The binder covered a mostly helical, largely hydrophobic surface on a Rho-GAP domain-containing protein from Rhabditida. The target's first helix formed one side of this patch, and a helix from the middle of its sequence formed the other.

Target sequence: MHASVLLKTFLRSLGEPVTTNALYPDLVALADVPKPGKTEAIKLIVQKLPRENYQLLKTVIKFLTKVADHSKINLMSANNLSVVFGPNLTWPTDQQVPVSQLNNLNHFCYKLIVDFEKIFEQ

Starting binder, a 63-residue minibinder: SFRAFQLELHVEEYRLEHGGKPLTPEQNAEIYRIIEEAAAATENPEEKMEEAKRRIEEVLRRN

Nothing was measured in the lab: all structures were computed, and each effect was called from a prediction of the interface.

At the start, the binder made its contacts through its first helix. Its Phe2, Phe5 and Glu8 covered a region formed by target Leu6, Leu7, Phe10, Leu56 and Val60. Farther along, binder Leu9, Glu12 and Glu13 gathered around target Phe63, with Glu12 also touching Ala3 and Glu13 forming a salt bridge to Lys66. Binder Leu16 lay against target Lys66, Val67 and His70. Each variant was made from the running best, initially this starting design, and its swaps were kept only if it improved on that design.

## Q6Y+N28E

The Q6Y+N28E variant's affinity for the target was estimated to be higher than that of the starting design. Binder Gln6, on the first helix, had made no steady contact. Tyr6 lay against target Leu56 and Thr59 and hydrogen-bonded to the Leu56 backbone, using both its flat ring and its polar character. Position 28, on the binder's second helix, had no steady contact before or after. Elsewhere, binder Glu17 gained a salt bridge to target Lys66, and binder Phe2 left target Leu56. Tyrosine seems the likelier contributor, though neither swap was tried alone. Both were carried forward.

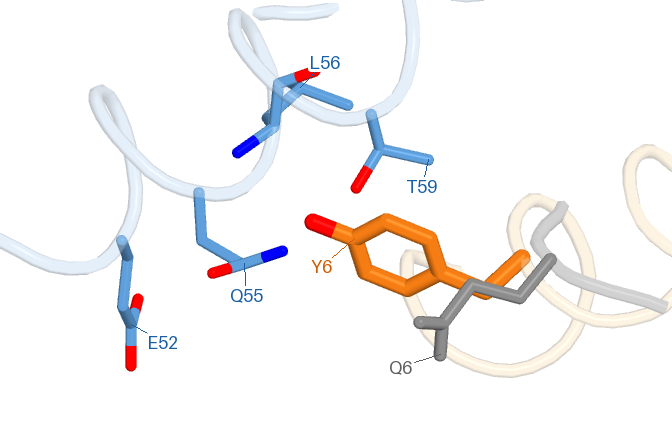
Q6Y beside target Glu52, Gln55, Leu56 and Thr59, with the old side chain in gray, the new one in orange and target residues in blue. Here and below, any dashes link polar atoms that lie close in one sampled model; the description keeps to bonds found in a majority of the models.

## E13N

With E13N, the complex was predicted to be far more loosely bound. Binder Glu13 had rested on target Phe63 while pairing with Lys66, and the variant could not be placed on the target with confidence. Asparagine is shorter and uncharged, so loss of the salt bridge is a plausible cause.

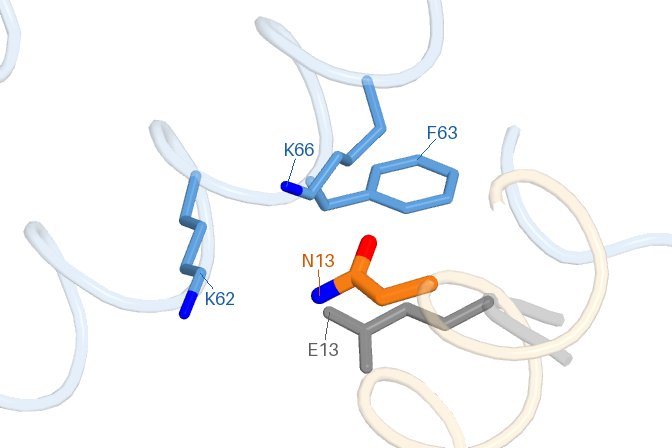
E13N with target Lys62, Phe63 and Lys66.

## E8A+E13N

The modelled grip of the E8A+E13N variant loosened greatly. Binder Ala8 touched target Leu6, as Glu8 had. This time Asn13 could be placed, lying on target Phe63 and hydrogen-bonding to Lys66, and several contacts shifted near the binder's N-terminus. Since E13N had fared similarly alone, a neutral hydrogen bond appeared to be a poor substitute for the charge pair.

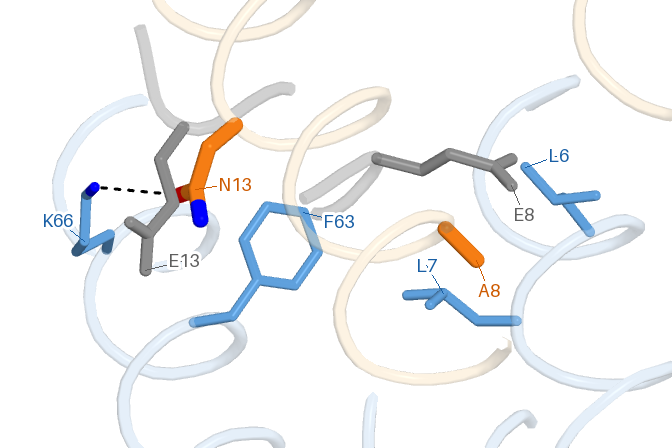
E8A+E13N with target Leu6, Leu7, Phe63 and Lys66.

## E12L+E13N

As far as predicted binding went, E12L+E13N was highly detrimental. The swaps removed two neighboring binder acids that had both touched target Phe63, and no reliable pose emerged. E13N alone had been enough for a large drop, so this variant said little about the leucine.

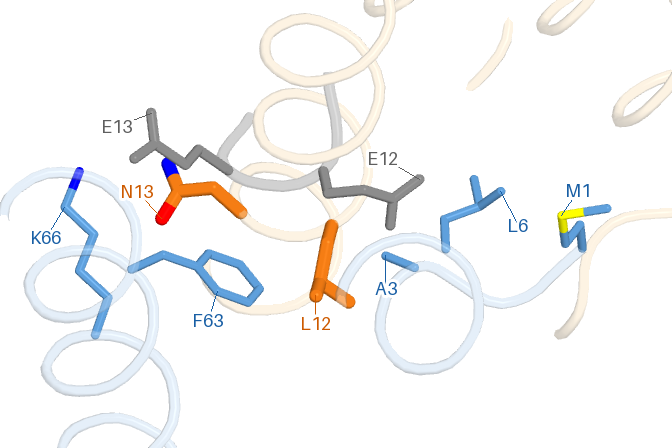
E12L+E13N with target Met1, Ala3, Leu6, Phe63 and Lys66.

## E12L

The model indicated that E12L weakened the interface with the target. Binder Leu12 kept the glutamate's contacts with target Ala3 and Phe63 and also reached Met1. A hydrophobic residue might be expected to suit such neighbors, and the contacts did not explain the loss.

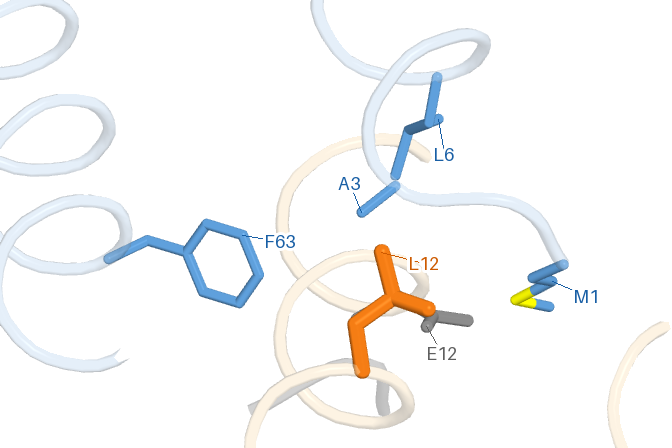
E12L with target Met1, Ala3, Leu6 and Phe63.

## F2H

The F2H variant's affinity was estimated to be higher than that of the running best. Binder Phe2, at the start of the first helix, had been touching only target Phe10. His2 kept that contact and regained the one with Leu56. A smaller, more polar ring may suit this edge of the patch, where a side chain probably stays partly in water. F2H was carried forward.

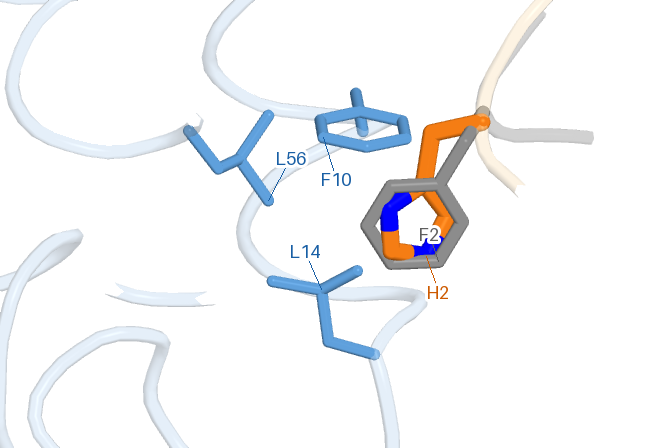
F2H with target Phe10, Leu14 and Leu56.

## E8A+E12V

With E8A+E12V, the complex seemed far more loosely bound in the prediction. Binder Glu8 had touched target Leu6, and Glu12 had touched Ala3 and Phe63, but the variant's position on the target was uncertain. Valine is short and a poor helix former, and it put another nonpolar residue where leucine had already done badly. The two swaps' effects could not be separated.

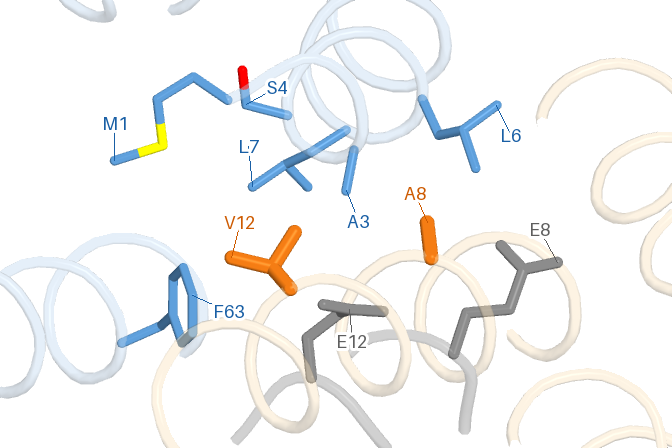
E8A+E12V with target Met1, Ala3, Ser4, Leu6, Leu7 and Phe63.

## F5I+E8A

The predicted grip of the F5I+E8A variant tightened, and the binder shifted on the target. Binder Phe5 had spanned target Leu6, Leu7, Phe10, Leu56 and Val60. Ile5 kept Phe10 and Leu56 but otherwise faced Leu11 and Leu14. Binder Ala8 touched target Leu7 as well as Leu6.

Around the swaps, binder Ala4 met target Phe10, binder Leu9 reached target Leu7, and binder His2 traded target Phe10 for Asn53. Binder Glu17 lost its salt bridge to target Lys66, while Glu13 kept its own despite no longer packing against that lysine. Trimming a bulky ring and removing a charge beside the target's leucines may have let the helix settle more snugly. Neither swap was isolated, and both were carried forward.

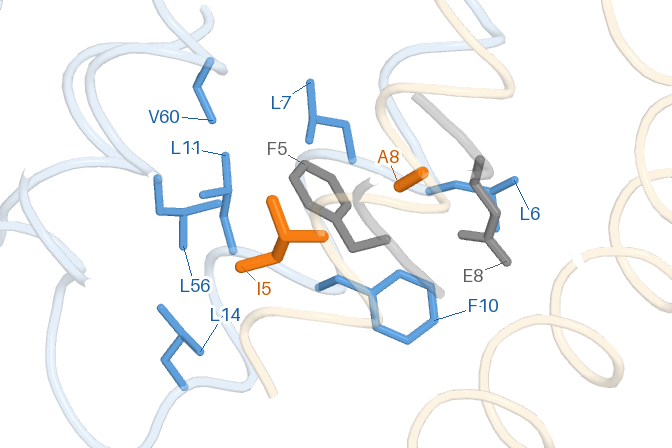
F5I+E8A with target Leu6, Leu7, Phe10, Leu11, Leu14, Leu56 and Val60.

## E12F

For predicted binding, E12F was strongly detrimental. In the shifted pose, binder Glu12 touched only target Phe63, whereas Phe12 also reached Ala3, Ser4, Leu7 and Phe85. Binder Val11 gained contact with target Leu6, and binder Glu28, which by now lay against that leucine, lost it. As with E12L, touching more of the target did not help, suggesting that the glutamate's polarity or charge mattered.

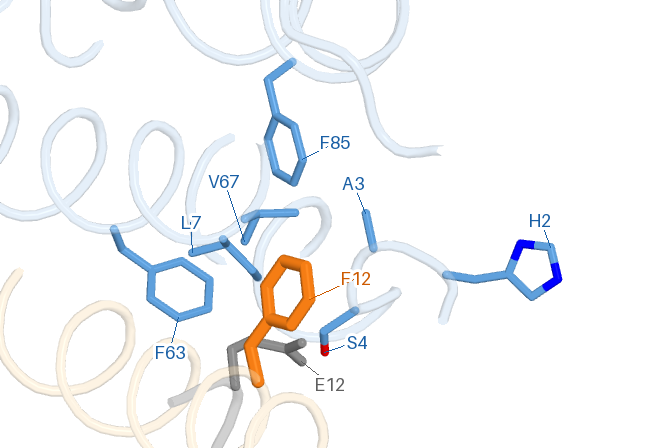
E12F with target His2, Ala3, Ser4, Leu7, Phe63, Val67 and Phe85.

## I5L+E28F

According to the model, I5L+E28F weakened the interface. Binder Leu5 met the same target residues as Ile5, and binder Phe28 added target Val5 to the Leu6 contact that Glu28 had made. Around target Leu6, binder Ile31 and Tyr32 dropped away while Val11 and Ile35 came in. The second helix thus seemed to sit differently, though this variant could not show which swap was responsible.

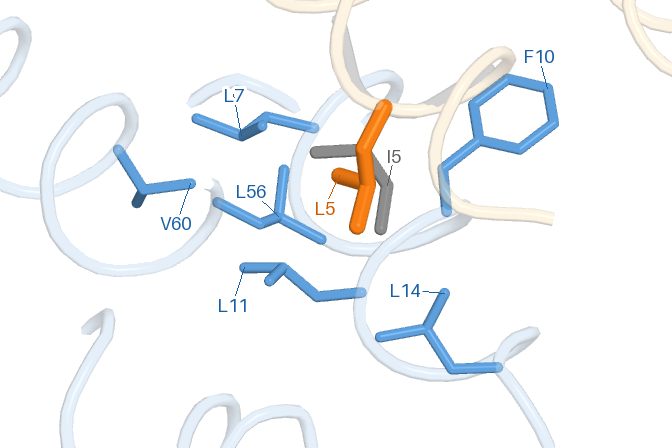
The I5L swap with target Leu7, Phe10, Leu11, Leu14, Leu56 and Val60.

## A8K+V11F

The A8K+V11F variant's affinity was estimated to be much lower than that of the running best. Binder Ala8 had fitted against target Leu6 and Leu7, and Val11 had only grazed Leu6. No dependable pose was found. A long, charged lysine seems ill suited to that hydrophobic spot, but the added phenylalanine could also have crowded it.

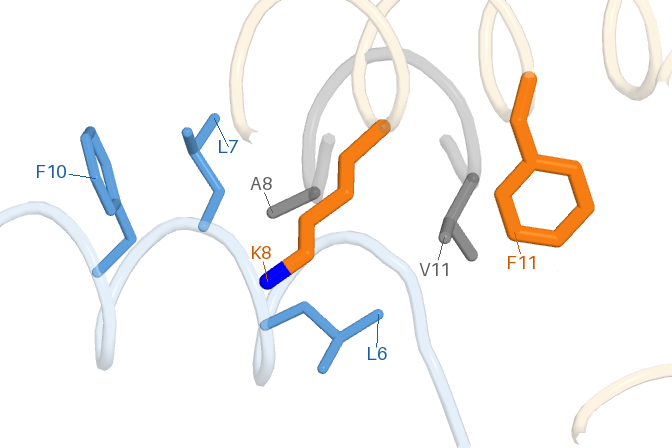
A8K+V11F with target Leu6, Leu7 and Phe10.

## L9M

With L9M, the complex was computed to be more loosely bound. Binder Leu9 sat at the center of the interface, among target Leu7, Thr59, Val60 and Phe63. Met9 kept all of these except Phe63. Leucine's forked end probably filled this hollow better than methionine's slim, flexible chain.

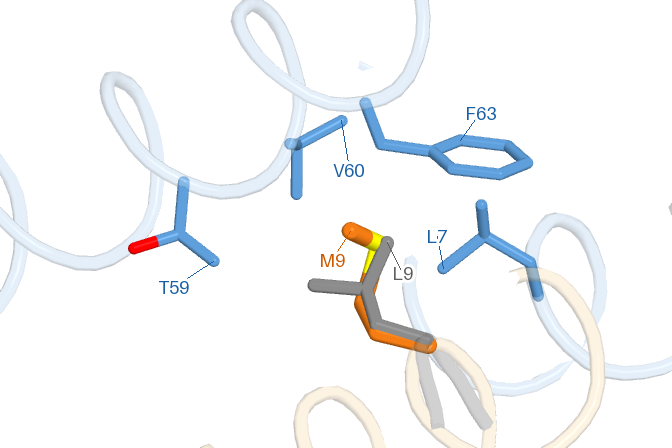
L9M with target Leu7, Thr59, Val60 and Phe63.

## E13S+L16F

The modelled grip of the E13S+L16F variant loosened. Binder Ser13 still touched target Phe63 but could form no salt bridge. Binder Phe16 kept the leucine's contacts with target Phe63, Val67 and His70 and lost Lys66. Both positions had let go of the lysine, which may explain the result. The drop was smaller than with E13N, so the missing charge alone did not seem to set the size of the penalty.

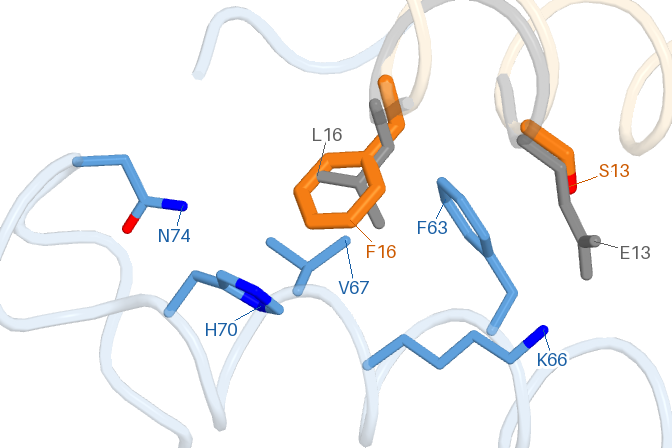
E13S+L16F with target Phe63, Lys66, Val67, His70 and Asn74.

## I5L

On its own, I5L was detrimental to predicted binding. Binder Leu5 held on to target Phe10, Leu11 and Leu56 but exchanged Leu14 for Leu7. Binder Ala8 moved from target Leu7 to Phe10, and at target Leu6, binder Val11 and Ile35 replaced Glu28 and Ile31. Leucine and isoleucine are the same size, so the position of the branch probably mattered. Both Leu5 variants disturbed the second helix's contacts, and the earlier loss did not require E28F.

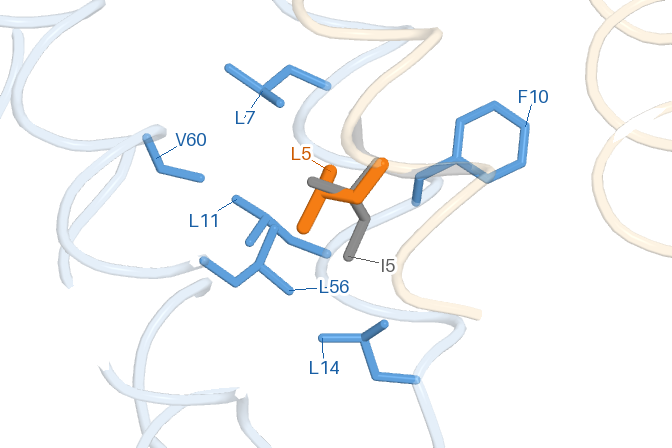
I5L with target Leu7, Phe10, Leu11, Leu14, Leu56 and Val60.

## Y6S+E13L

The model indicated that Y6S+E13L greatly weakened the interface. Binder Ser6 made no steady contact, giving up the tyrosine's packing on target Leu56 and Thr59 and its backbone hydrogen bond. Binder Leu13 stayed on target Phe63 but could not pair with Lys66, and binder Glu36 left target Phe10. Two polar anchors disappeared together, so the share due to each was unknown.

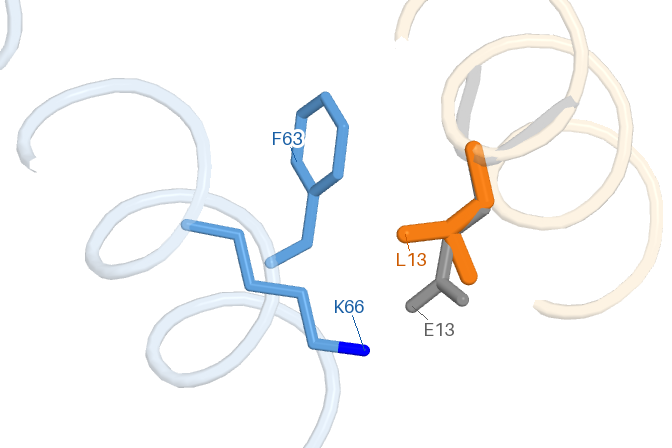
The E13L swap with target Phe63 and Lys66.

## E12I

The E12I variant's affinity was estimated to be far below that of the running best. Binder Ile12 added target Leu7 to the glutamate's contact with Phe63, and binder Val11 reached target Leu6. However, binder Leu16 lost target Lys66, and binder Glu28 and Ile31 lost target Leu6. Once more, a hydrophobic residue at position 12 gained local contact and did worse, suggesting that this site preferred a polar side chain.

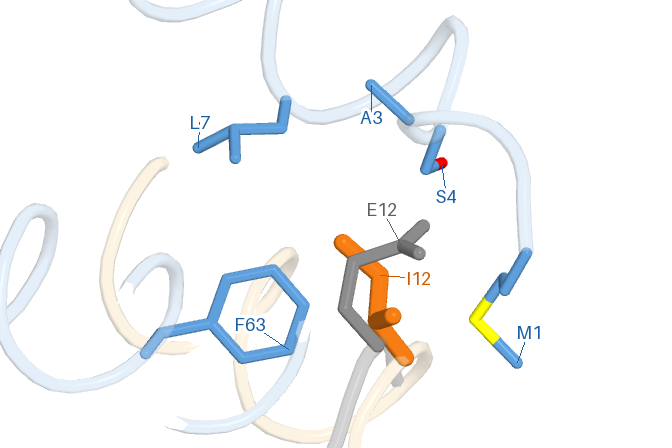
E12I with target Met1, Ala3, Ser4, Leu7 and Phe63.

## I31W

With I31W, the complex was predicted to be much more loosely bound. Binder Ile31, on the second helix, had rested against target Leu6, and the variant could not be positioned reliably. Tryptophan may have been too large for the space there, or may have upset the packing between the binder's own helices.

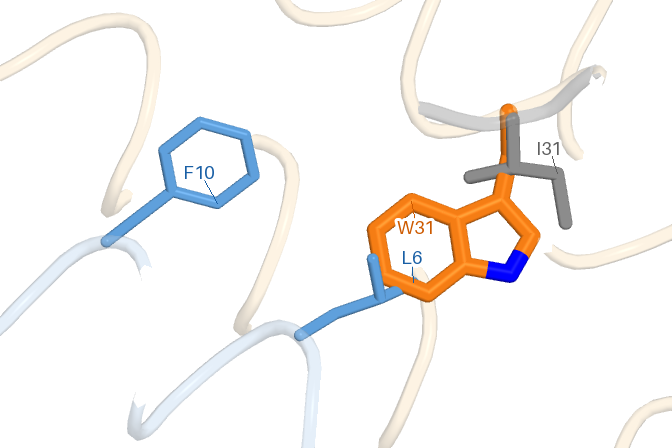
I31W laid onto the earlier design's pose, with target Leu6 and Phe10.

## Y6R+L9F

The predicted grip of the Y6R+L9F variant loosened sharply, and its pose was uncertain. The swaps replaced binder Tyr6, which had held target Leu56 and Thr59, and binder Leu9, which had filled the hollow between target Leu7, Thr59, Val60 and Phe63. Arginine brings charge to a largely nonpolar surface, and phenylalanine may have overfilled the hollow. Either could have accounted for the result.

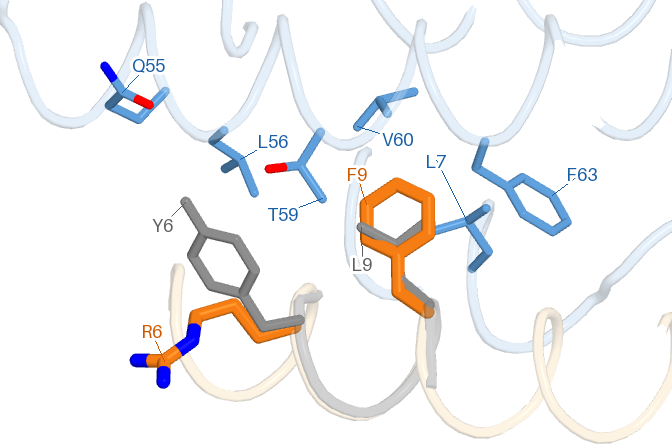
Y6R+L9F with target Leu7, Gln55, Leu56, Thr59, Val60 and Phe63.

## E13F+I35L

As far as computed binding went, E13F+I35L was very detrimental. Binder Glu13 had paired with target Lys66, and binder Ile35, on the second helix, had touched target Phe10. The variant yielded no trustworthy pose. Removing the acid fitted the pattern of earlier losses at position 13, although I35L was never tested separately.

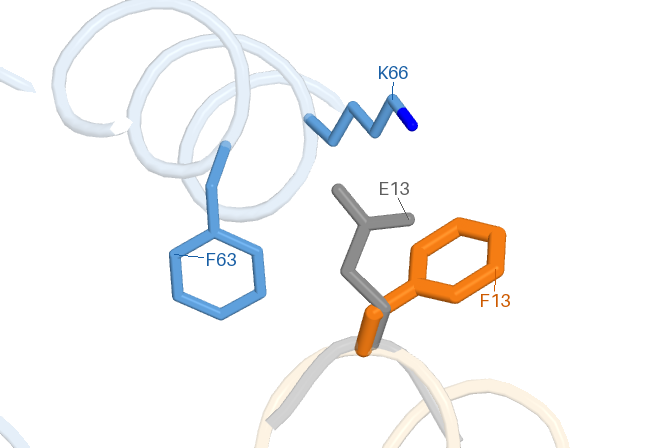
The E13F swap laid onto the earlier design's pose, with target Phe63 and Lys66.

## The best design and what the target favored

The overall best was the F5I+E8A variant, which carried F2H+F5I+Q6Y+E8A+N28E relative to the start. Its interface was modelled with confidence, and it was predicted to bind far better than the starting design.

Final sequence: SHRAIYLALHVEEYRLEHGGKPLTPEQEAEIYRIIEEAAAATENPEEKMEEAKRRIEEVLRRN

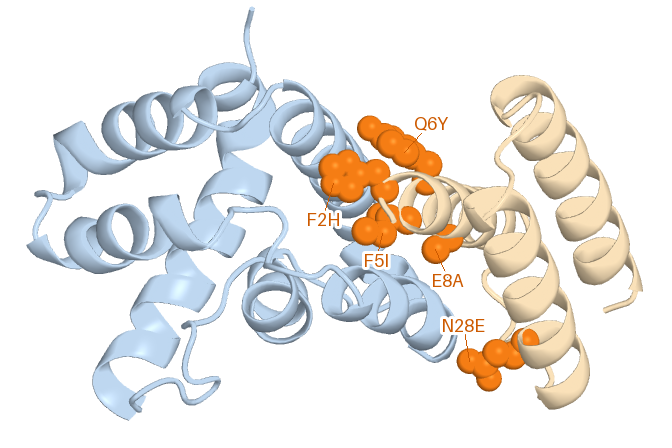
The whole final complex, with the target in pale blue, the binder in pale orange and side chains that differ from the start as orange spheres.

The predictions favored a closely fitted hydrophobic stripe on the binder's first helix. Ile5 sat among target Phe10, Leu11, Leu14 and Leu56, and Leu9 among target Leu7, Thr59, Val60 and Phe63. Even conservative swaps did worse at both positions. The best design also had a small Ala8 against target Leu6 and Leu7, and Leu16 against target Phe63, Lys66, Val67 and His70. On its second helix, Glu28, Ile31, Tyr32, Ile35 and Glu36 covered target Leu6 and Phe10.

Along the edges, the predictions favored side chains with polar groups. Histidine was preferred to phenylalanine at binder position 2, ending up beside target Glu52, Asn53 and Leu56. Binder Tyr6 combined packing with a hydrogen bond to the target's Leu56 backbone, though its benefit was seen only alongside another swap. Glutamate was favored at binder positions 12 and 13, both on target Phe63, with Glu13 supplying the salt bridge to Lys66.

The predictions argued against removing that salt bridge, making position 12 hydrophobic or putting tryptophan at position 31. Less certainly, because the swaps came in pairs, they also argued against bulky replacements at positions 8, 9 and 11. They favored side chains that matched the shape and polarity of their site over ones that merely touched more of the target.